# Reading a Minibinder Interface on an Mrr-like Domain

The binder covers a mostly helical surface of its target, a restriction system protein with an Mrr-like N-terminal domain from unclassified Bacillota. Aromatic and aliphatic side chains lie among lysines and arginines, with loops along the edges.

Target sequence: MPIPKYQEMMLPLLRYLSDGEKHTTKELYCYLSIFFNLTEEEVKQKMLNRNHGIFYDRLGWAKLYLQKAKLIESVARSTLKITSRGKEVLEDINLSELSPSFLVQFPEFELFLRKATR

Starting binder, 74 residues: NLTPEQQIIKNLFEEYKEAYRDMTGEDDEEIVRREALSSYVYGIDEAIDDFYELGFIDEEKHKKALEALKKLAQ

The predicted pose of the binder on its target:
Amino acid sequence: MPIPKYQEMMLPLLRYLSDGEKHTTKELYCYLSIFFNLTEEEVKQKMLNRNHGIFYDRLGWAKLYLQKAKLIESVARSTLKITSRGKEVLEDINLSELSPSFLVQFPEFELFLRKATR
Amino acid sequence: NLTPEQQIIKNLFEEYKEAYRDMTGEDDEEIVRREALSSYVYGIDEAIDDFYELGFIDEEKHKKALEALKKLAQ
Repeated sequence: MPIPKYQEMMLPLLRYLSDGEKHTTKELYCYLSIFFNLTEEEVKQKMLNRNHGIFYDRLGWAKLYLQKAKLIESVARSTLKITSRGKEVLEDINLSELSPSFLVQFPEFELFLRKATR
Repeated sequence: NLTPEQQIIKNLFEEYKEAYRDMTGEDDEEIVRREALSSYVYGIDEAIDDFYELGFIDEEKHKKALEALKKLAQ
């Protein structure tokens, strides 16, 4: 199974945090590798001459986007928790995927994109 | 002095570097910088595509940013 793109990871990541408790990034890494049915080799797959894997990188971007949209927050190094806004997003039972186009409705995410392209 | 395209890449690299630090718990700045550099091509190009598709950069800037990223990856 191909390694998911970070856009595909955002909704499952948010759902994992839906209990409102603190969770580590290691817990997220382990959960999502199982959620996407990744093999041990796919989890270890690396860019040539690099120390960490493609899956790890893409999870980092998924986390970054969710944080910029204020759907999750860091409560300590490598420790995340869902926000009230994130819980409200999950109340939409018809939501099948989060996308950057969905996230731009949030002013903080739009500002991140404007600053990044400035 | 950076071109506008190089500035976009630098901004995204700094954001990814912080995400990497948070994902790994690594505090050594040189290790964070080195490991983040090894990965920014895969994430930065996808973010640049998002910017274009959402209308934050035009087609010319999109092409220039991807080309600048390729040169840095060499």

All structures and binding outcomes here are computed, and none is measured. Each mutant is compared with the baseline, the best design so far. Substitutions are in the binder, and the residues they contact belong to the target.

## 1. Met23Phe

Problem: Met23, in the binder's first helix, nestles against target Thr25, Tyr56, Leu59, Gly60 and Lys63. Is Met23Phe favourable for binding?

Solution: It is predicted to be neutral, and the baseline stays. The ring rests on Lys63 and Leu64 while the backbone bonds to Ser78, perhaps offsetting the lost contacts.

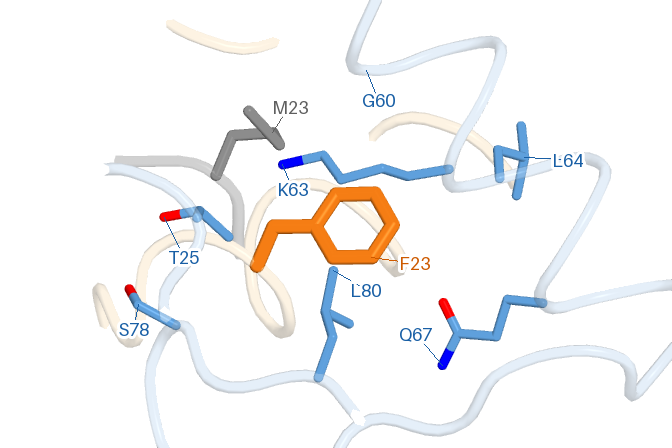
Met23Phe near target Thr25, Lys63, Leu64 and Ser78, with the old side chain gray, the new one orange and the target's residues blue. In every panel, a dashed line is a polar contact in that particular model; the description keeps to bonds found in a majority of the models.

## 2. Met23Glu, Glu46Gln

Problem: Met23 sits between target Thr25 and Lys63; Glu46, in the third helix, touches Tyr6 and pairs with Arg58. Would this mutant bind more weakly or more strongly?

Solution: More strongly, the prediction says, and it becomes the baseline. Glu23 hydrogen-bonds to Thr25 and takes over binder Asp22's salt bridge to Lys63. Gln46 keeps only Tyr6. The new polar bonds may help, but neither substitution is tested alone.

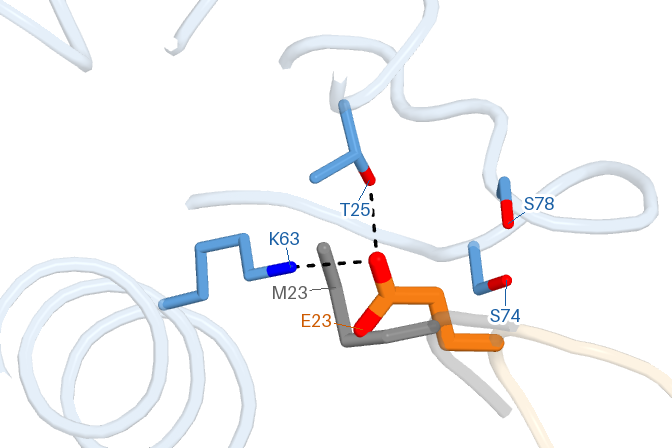
Met23Glu near target Thr25, Lys63 and Ser78, with the old binder laid onto the new pose.

## 3. Thr24Ile, Ala47Gly, Phe56Ala

Problem: Thr24 makes a backbone hydrogen bond with target Arg77, Ala47 grazes Trp61 and Tyr65, and loop residue Phe56 lies against Leu113, Arg114 and Thr117. Does this mutant retain less affinity?

Solution: Yes, far less is predicted, and no reliable placement emerges. Losing the ring or loosening the third helix with glycine could be responsible.

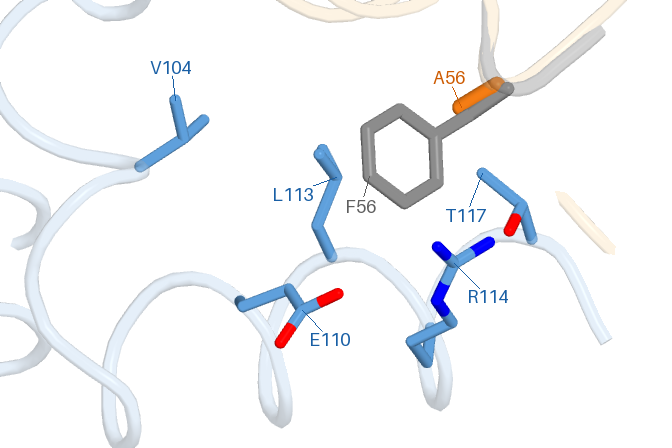
Phe56Ala near target Leu113, Arg114 and Thr117.

## 4. Gly43Asp, Ile44Leu, Leu54Val

Problem: Loop residue Gly43 brushes target Trp61, Ile44 rests on it, and Leu54 covers Pro100 and Ser101. Are these substitutions favourable?

Solution: No, they are predicted to be very unfavourable. The binder's position becomes uncertain, so contacts cannot explain the loss. Replacing glycine may strain the turn between helices.

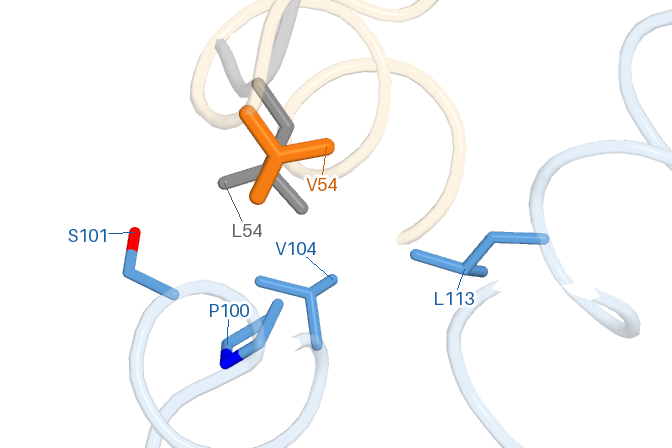
Leu54Val near target Pro100, Ser101 and Val104.

## 5. Val41Tyr

Problem: Val41, in the second helix, only just reaches target Arg50. Would Val41Tyr weaken or strengthen binding?

Solution: It is expected to strengthen binding greatly and is carried forward. Tyr41 lies against Met47 and Arg50 and hydrogen-bonds to the latter. A long ring with a polar tip probably spans a gap that valine cannot.

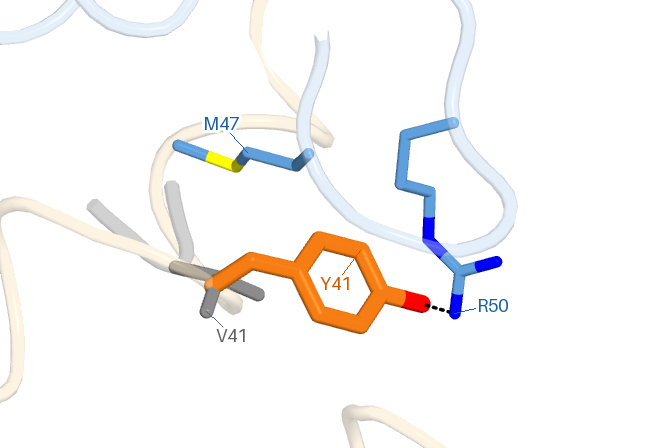
Val41Tyr beside target Met47 and Arg50.

## 6. Tyr42Asp

Problem: Neighbouring Tyr42 touches target Met47, Arg58 and Trp61, with a backbone hydrogen bond to Trp61. Does Tyr42Asp retain less affinity?

Solution: Yes, much less in the model. Asp42 keeps only Arg58, now through a salt bridge. That pairing probably cannot repay the lost packing and the cost of stripping water from a carboxylate near target Asp57.

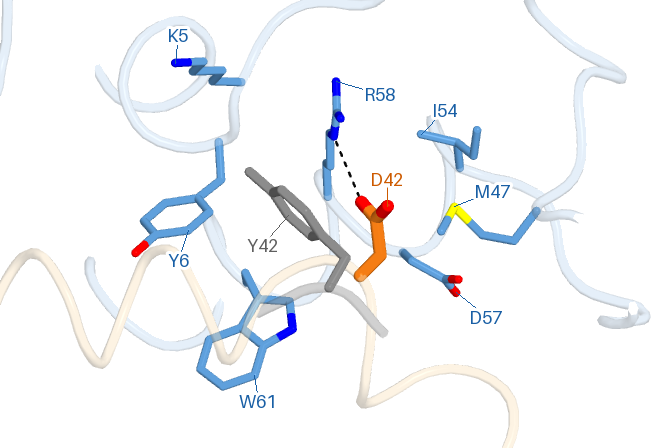
Tyr42Asp among target Met47, Asp57, Arg58 and Trp61.

## 7. Thr24Ser, Tyr42Asp

Problem: Thr24 has its backbone bond with target Arg77, and Tyr42 spans Met47, Arg58 and Trp61. Is this pair of substitutions favourable?

Solution: No, predicted binding falls steeply. Ser24 skims Arg77 and Ser78, while Asp42 touches Met47 and pairs with Arg58. Aspartate is the likelier cause, since it is so costly alone.

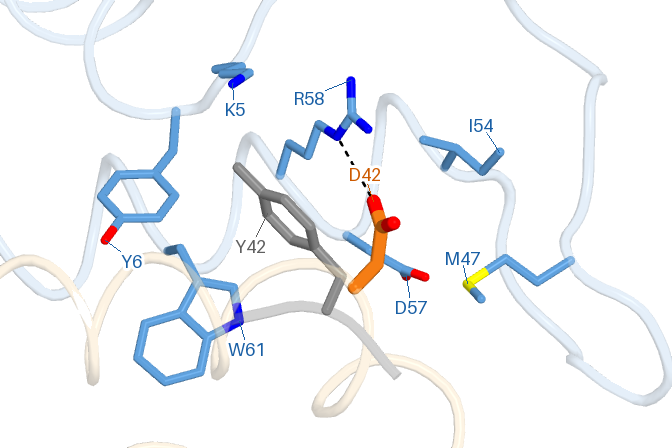
Tyr42Asp with target Met47, Arg58 and Trp61.

## 8. Tyr16Phe, Tyr40Phe

Problem: Tyr16, in the first helix, leans on target Trp61; Tyr40, in the second, has no lasting contact. Would removing both hydroxyls give weaker or stronger binding?

Solution: Far weaker, by prediction. Both rings meet Trp61, and Phe16 adds Gly60 and Leu64. Binder Ser38 loses its bond to target Asp57, but the contacts do not explain so large a drop.

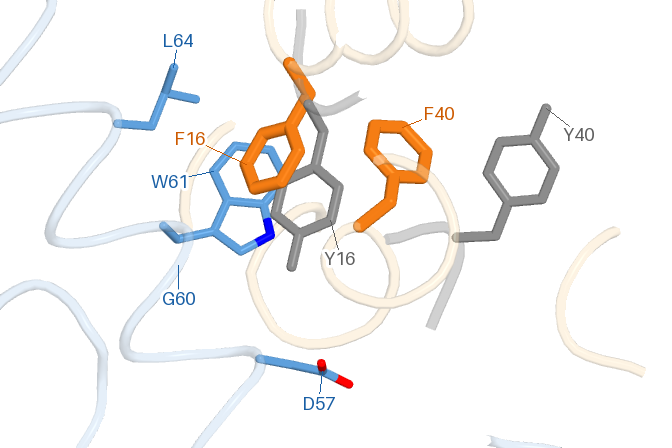
Tyr16Phe and Tyr40Phe around target Gly60, Trp61 and Leu64.

## 9. Tyr16Pro, Ser38Pro

Problem: Tyr16 contacts target Trp61, and Ser38 hydrogen-bonds to His52 and Asp57. Does this mutant retain less affinity?

Solution: Yes, computed affinity is far lower. Pro16 still meets Trp61, but Pro38 loses both bonds. Proline lacks the amide hydrogen that a helix needs, so both binder helices may be distorted.

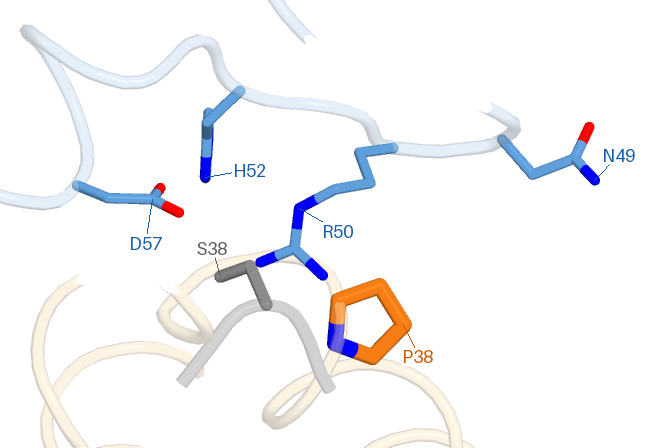
Ser38Pro near target Arg50, His52 and Asp57.

## 10. Glu15Asp, Tyr16Phe, Tyr42Asp

Problem: Glu15 pairs with target Lys68 and touches Phe112, Tyr16 rests on Trp61, and Tyr42 meets Met47, Arg58 and Trp61. Is this combination favourable?

Solution: No, it is modelled as very unfavourable. Asp15 keeps the salt bridge and Phe16 keeps Trp61, but Asp42 holds only Arg58. That aspartate may again account for the loss.

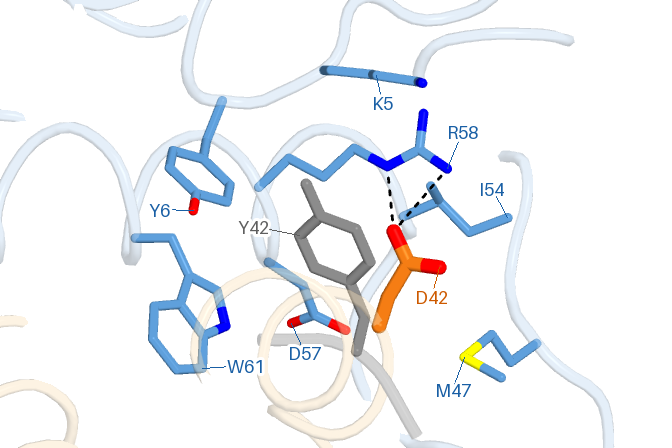
Tyr42Asp beside target Met47, Arg58 and Trp61.

## 11. Glu23Met, Tyr40Phe, Ile44Ala

Problem: Glu23 bonds to target Thr25, Lys63 and Ser78, Tyr40 has no regular partner, and Ile44 touches Trp61. Would this mutant bind more weakly or more strongly?

Solution: More strongly, as computed, making it the baseline. Met23 regains its packing against Tyr56, Leu59 and Gly60, and both Phe40 and Ala44 touch Trp61. The small alanine may make room for the ring, though credit cannot be divided.

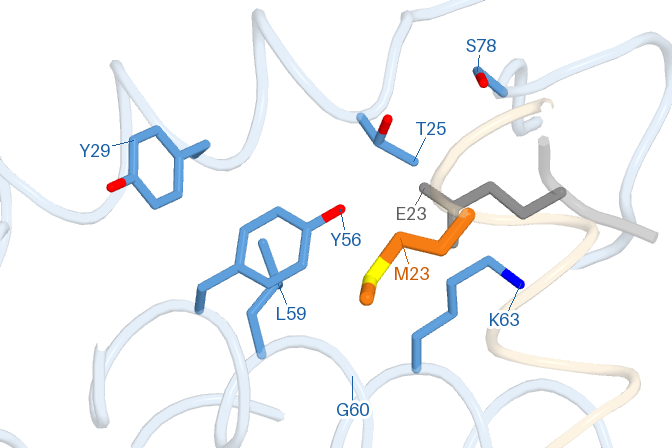
Glu23Met among target Thr25, Tyr56, Leu59, Gly60 and Lys63.

## 12. Phe40His, Gln46Arg, Phe56Tyr

Problem: Phe40 rests on target Trp61, Gln46 on Tyr6, and Phe56 on Val104, Glu110, Leu113, Arg114 and Thr117. Does this mutant retain less affinity?

Solution: Yes, far less is expected. His40 hardly reaches Trp61, Arg46 crowds the positive Lys5 and Arg58, and Tyr56 hydrogen-bonds to Glu110. Lost packing and charge repulsion are both plausible causes.

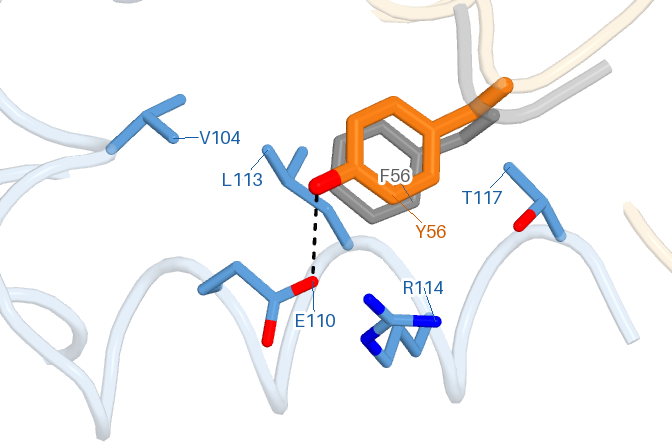
Phe56Tyr near target Glu110, Leu113 and Arg114.

## 13. Glu15Asp, Tyr16Phe, Thr24Ser, Phe51Leu

Problem: Glu15 meets target Lys68 and Phe112, Tyr16 meets Trp61 and Leu64, and Thr24 touches Tyr56. Phe51, in the third helix, covers Leu113, Ala116 and Thr117. Are these substitutions favourable?

Solution: Yes, the prediction is favourable, and all four enter the baseline. Asp15 and Leu51 keep their partners, Phe16 adds Gly60, and Ser24 eases off Tyr56, which binder Tyr20 now touches. The helices may seat better. The first three substitutions also occur in much poorer mutants, so context appears to matter.

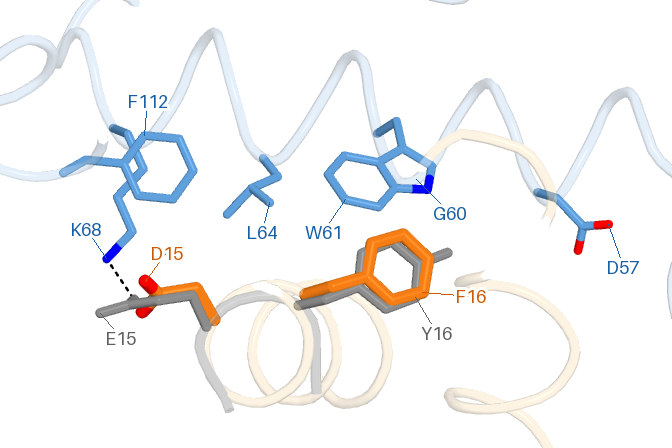
Tyr16Phe and Glu15Asp near target Trp61, Leu64, Lys68 and Phe112.

## 14. Ser38Ala

Problem: Ser38 now hydrogen-bonds to target Arg50. Would Ser38Ala bind more weakly or more strongly?

Solution: Probably neither; predicted binding is roughly equal, and the baseline stays. Ala38 rests against Arg50, suggesting that the hydrogen bond is dispensable.

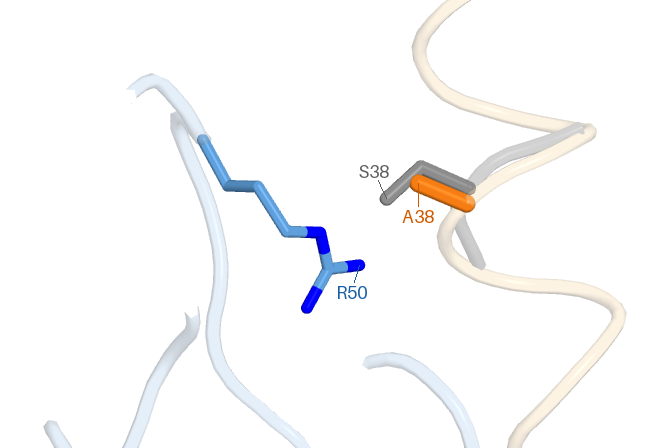
Ser38Ala beside target Arg50.

## 15. Ala19Leu, Asp22Asn

Problem: In the first helix, Ala19 touches target Leu64 and makes a backbone bond with Lys63. Asp22 pairs with Lys63 and bonds to Ser74 and Ser78. Does this mutant retain less affinity?

Solution: Yes, less is predicted. Leu19 presses on Gly60, Lys63 and Leu64, while Asn22 keeps only a backbone bond to Ser78. Added bulk, lost charge or both may unsettle this end of the helix.

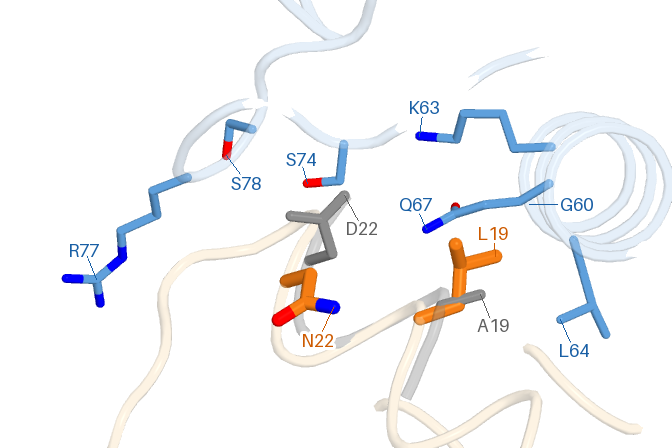
Asp22Asn and Ala19Leu near target Lys63, Leu64, Ser74 and Ser78.

## 16. Phe56Tyr

Problem: Phe56 lies against target Val104, Glu110, Leu113 and Arg114. Is Phe56Tyr favourable on its own?

Solution: It is neutral in the model, leaving the baseline unchanged. Tyr56 gains a hydrogen bond to Glu110 but loses Val104, apparently an even trade. This points to the other two substitutions in mutant 12.

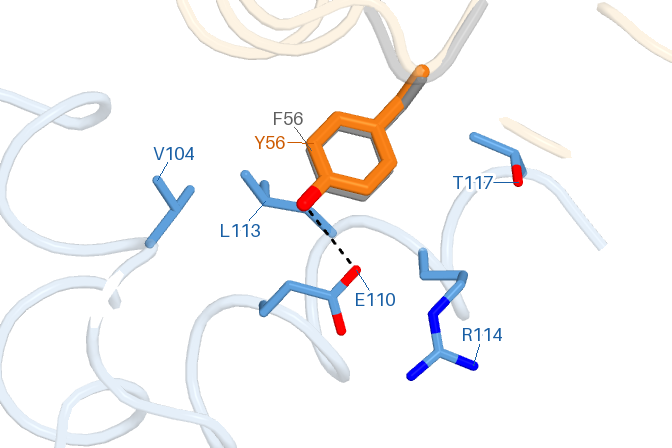
Phe56Tyr among target Val104, Glu110, Leu113 and Arg114.

## 17. Phe16Tyr, Met23Trp, Tyr42Ser, Asp50Glu

Problem: Phe16 touches target Gly60, Trp61 and Leu64, and Met23 fills the hollow by Tyr56. Tyr42 covers Met47, Arg50, Ile54 and Asp57, while Asp50 bonds to Tyr6 and Tyr65. Would this mutant bind more weakly or more strongly?

Solution: Roughly the same, by prediction, so the baseline stays. Tyr16 bonds to Asp57's backbone, Trp23 also reaches Leu28 and Leu80, and Glu50 adds Gln7. Ser42 trades its packing for a bond to Trp61. Gains may cancel losses, or aspartate's earlier penalty may owe more to charge than to the missing ring.

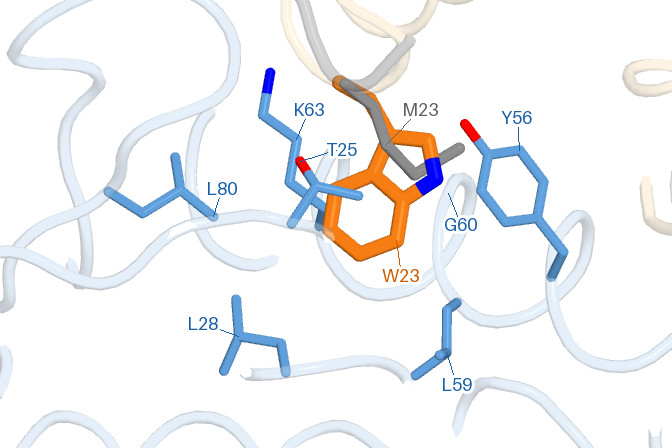
Met23Trp among target Thr25, Leu28, Tyr56, Leu59 and Leu80.

## What the predictions favor

Mutant 13 is the best design, with a confidently modelled interface and far stronger predicted binding than the start. It carries Glu15Asp, Tyr16Phe, Thr24Ser, Tyr40Phe, Val41Tyr, Ile44Ala, Glu46Gln and Phe51Leu.

Final binder: NLTPEQQIIKNLFEDFKEAYRDMSGEDDEEIVRREALSSFYYGADQAIDDLYELGFIDEEKHKKALEALKKLAQ

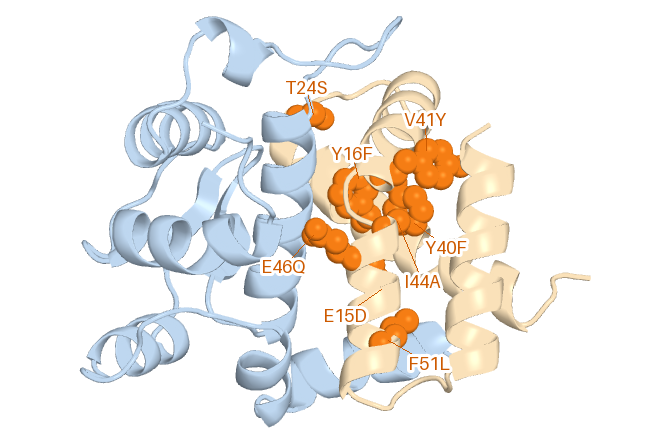
The final complex, with the target pale blue, the binder pale orange and side chains that differ from the start as orange spheres.

The predictions favor nonpolar cover for target Trp61, supplied by binder Phe16, Phe40 and Ala44. Binder Leu51, Leu54 and an aromatic ring at 56 cover the patch around target Pro100 and Leu113. Tyrosine at binder position 41 gives the clearest single gain, although it has no steady contact in the final model.

Around this core, the favored design places acids at binder positions 15, 22 and 50, facing target Lys68, Lys63 and the Tyr6–Tyr65 pair respectively. Binder position 23 accepts varied side chains, and 38 takes serine or alanine.

The clearest thing to avoid is aspartate at binder position 42. On evidence from combined substitutions only, the predictions also discourage helical prolines, histidine at 40, arginine at 46, and a bulky residue at 19 together with a neutral one at 22.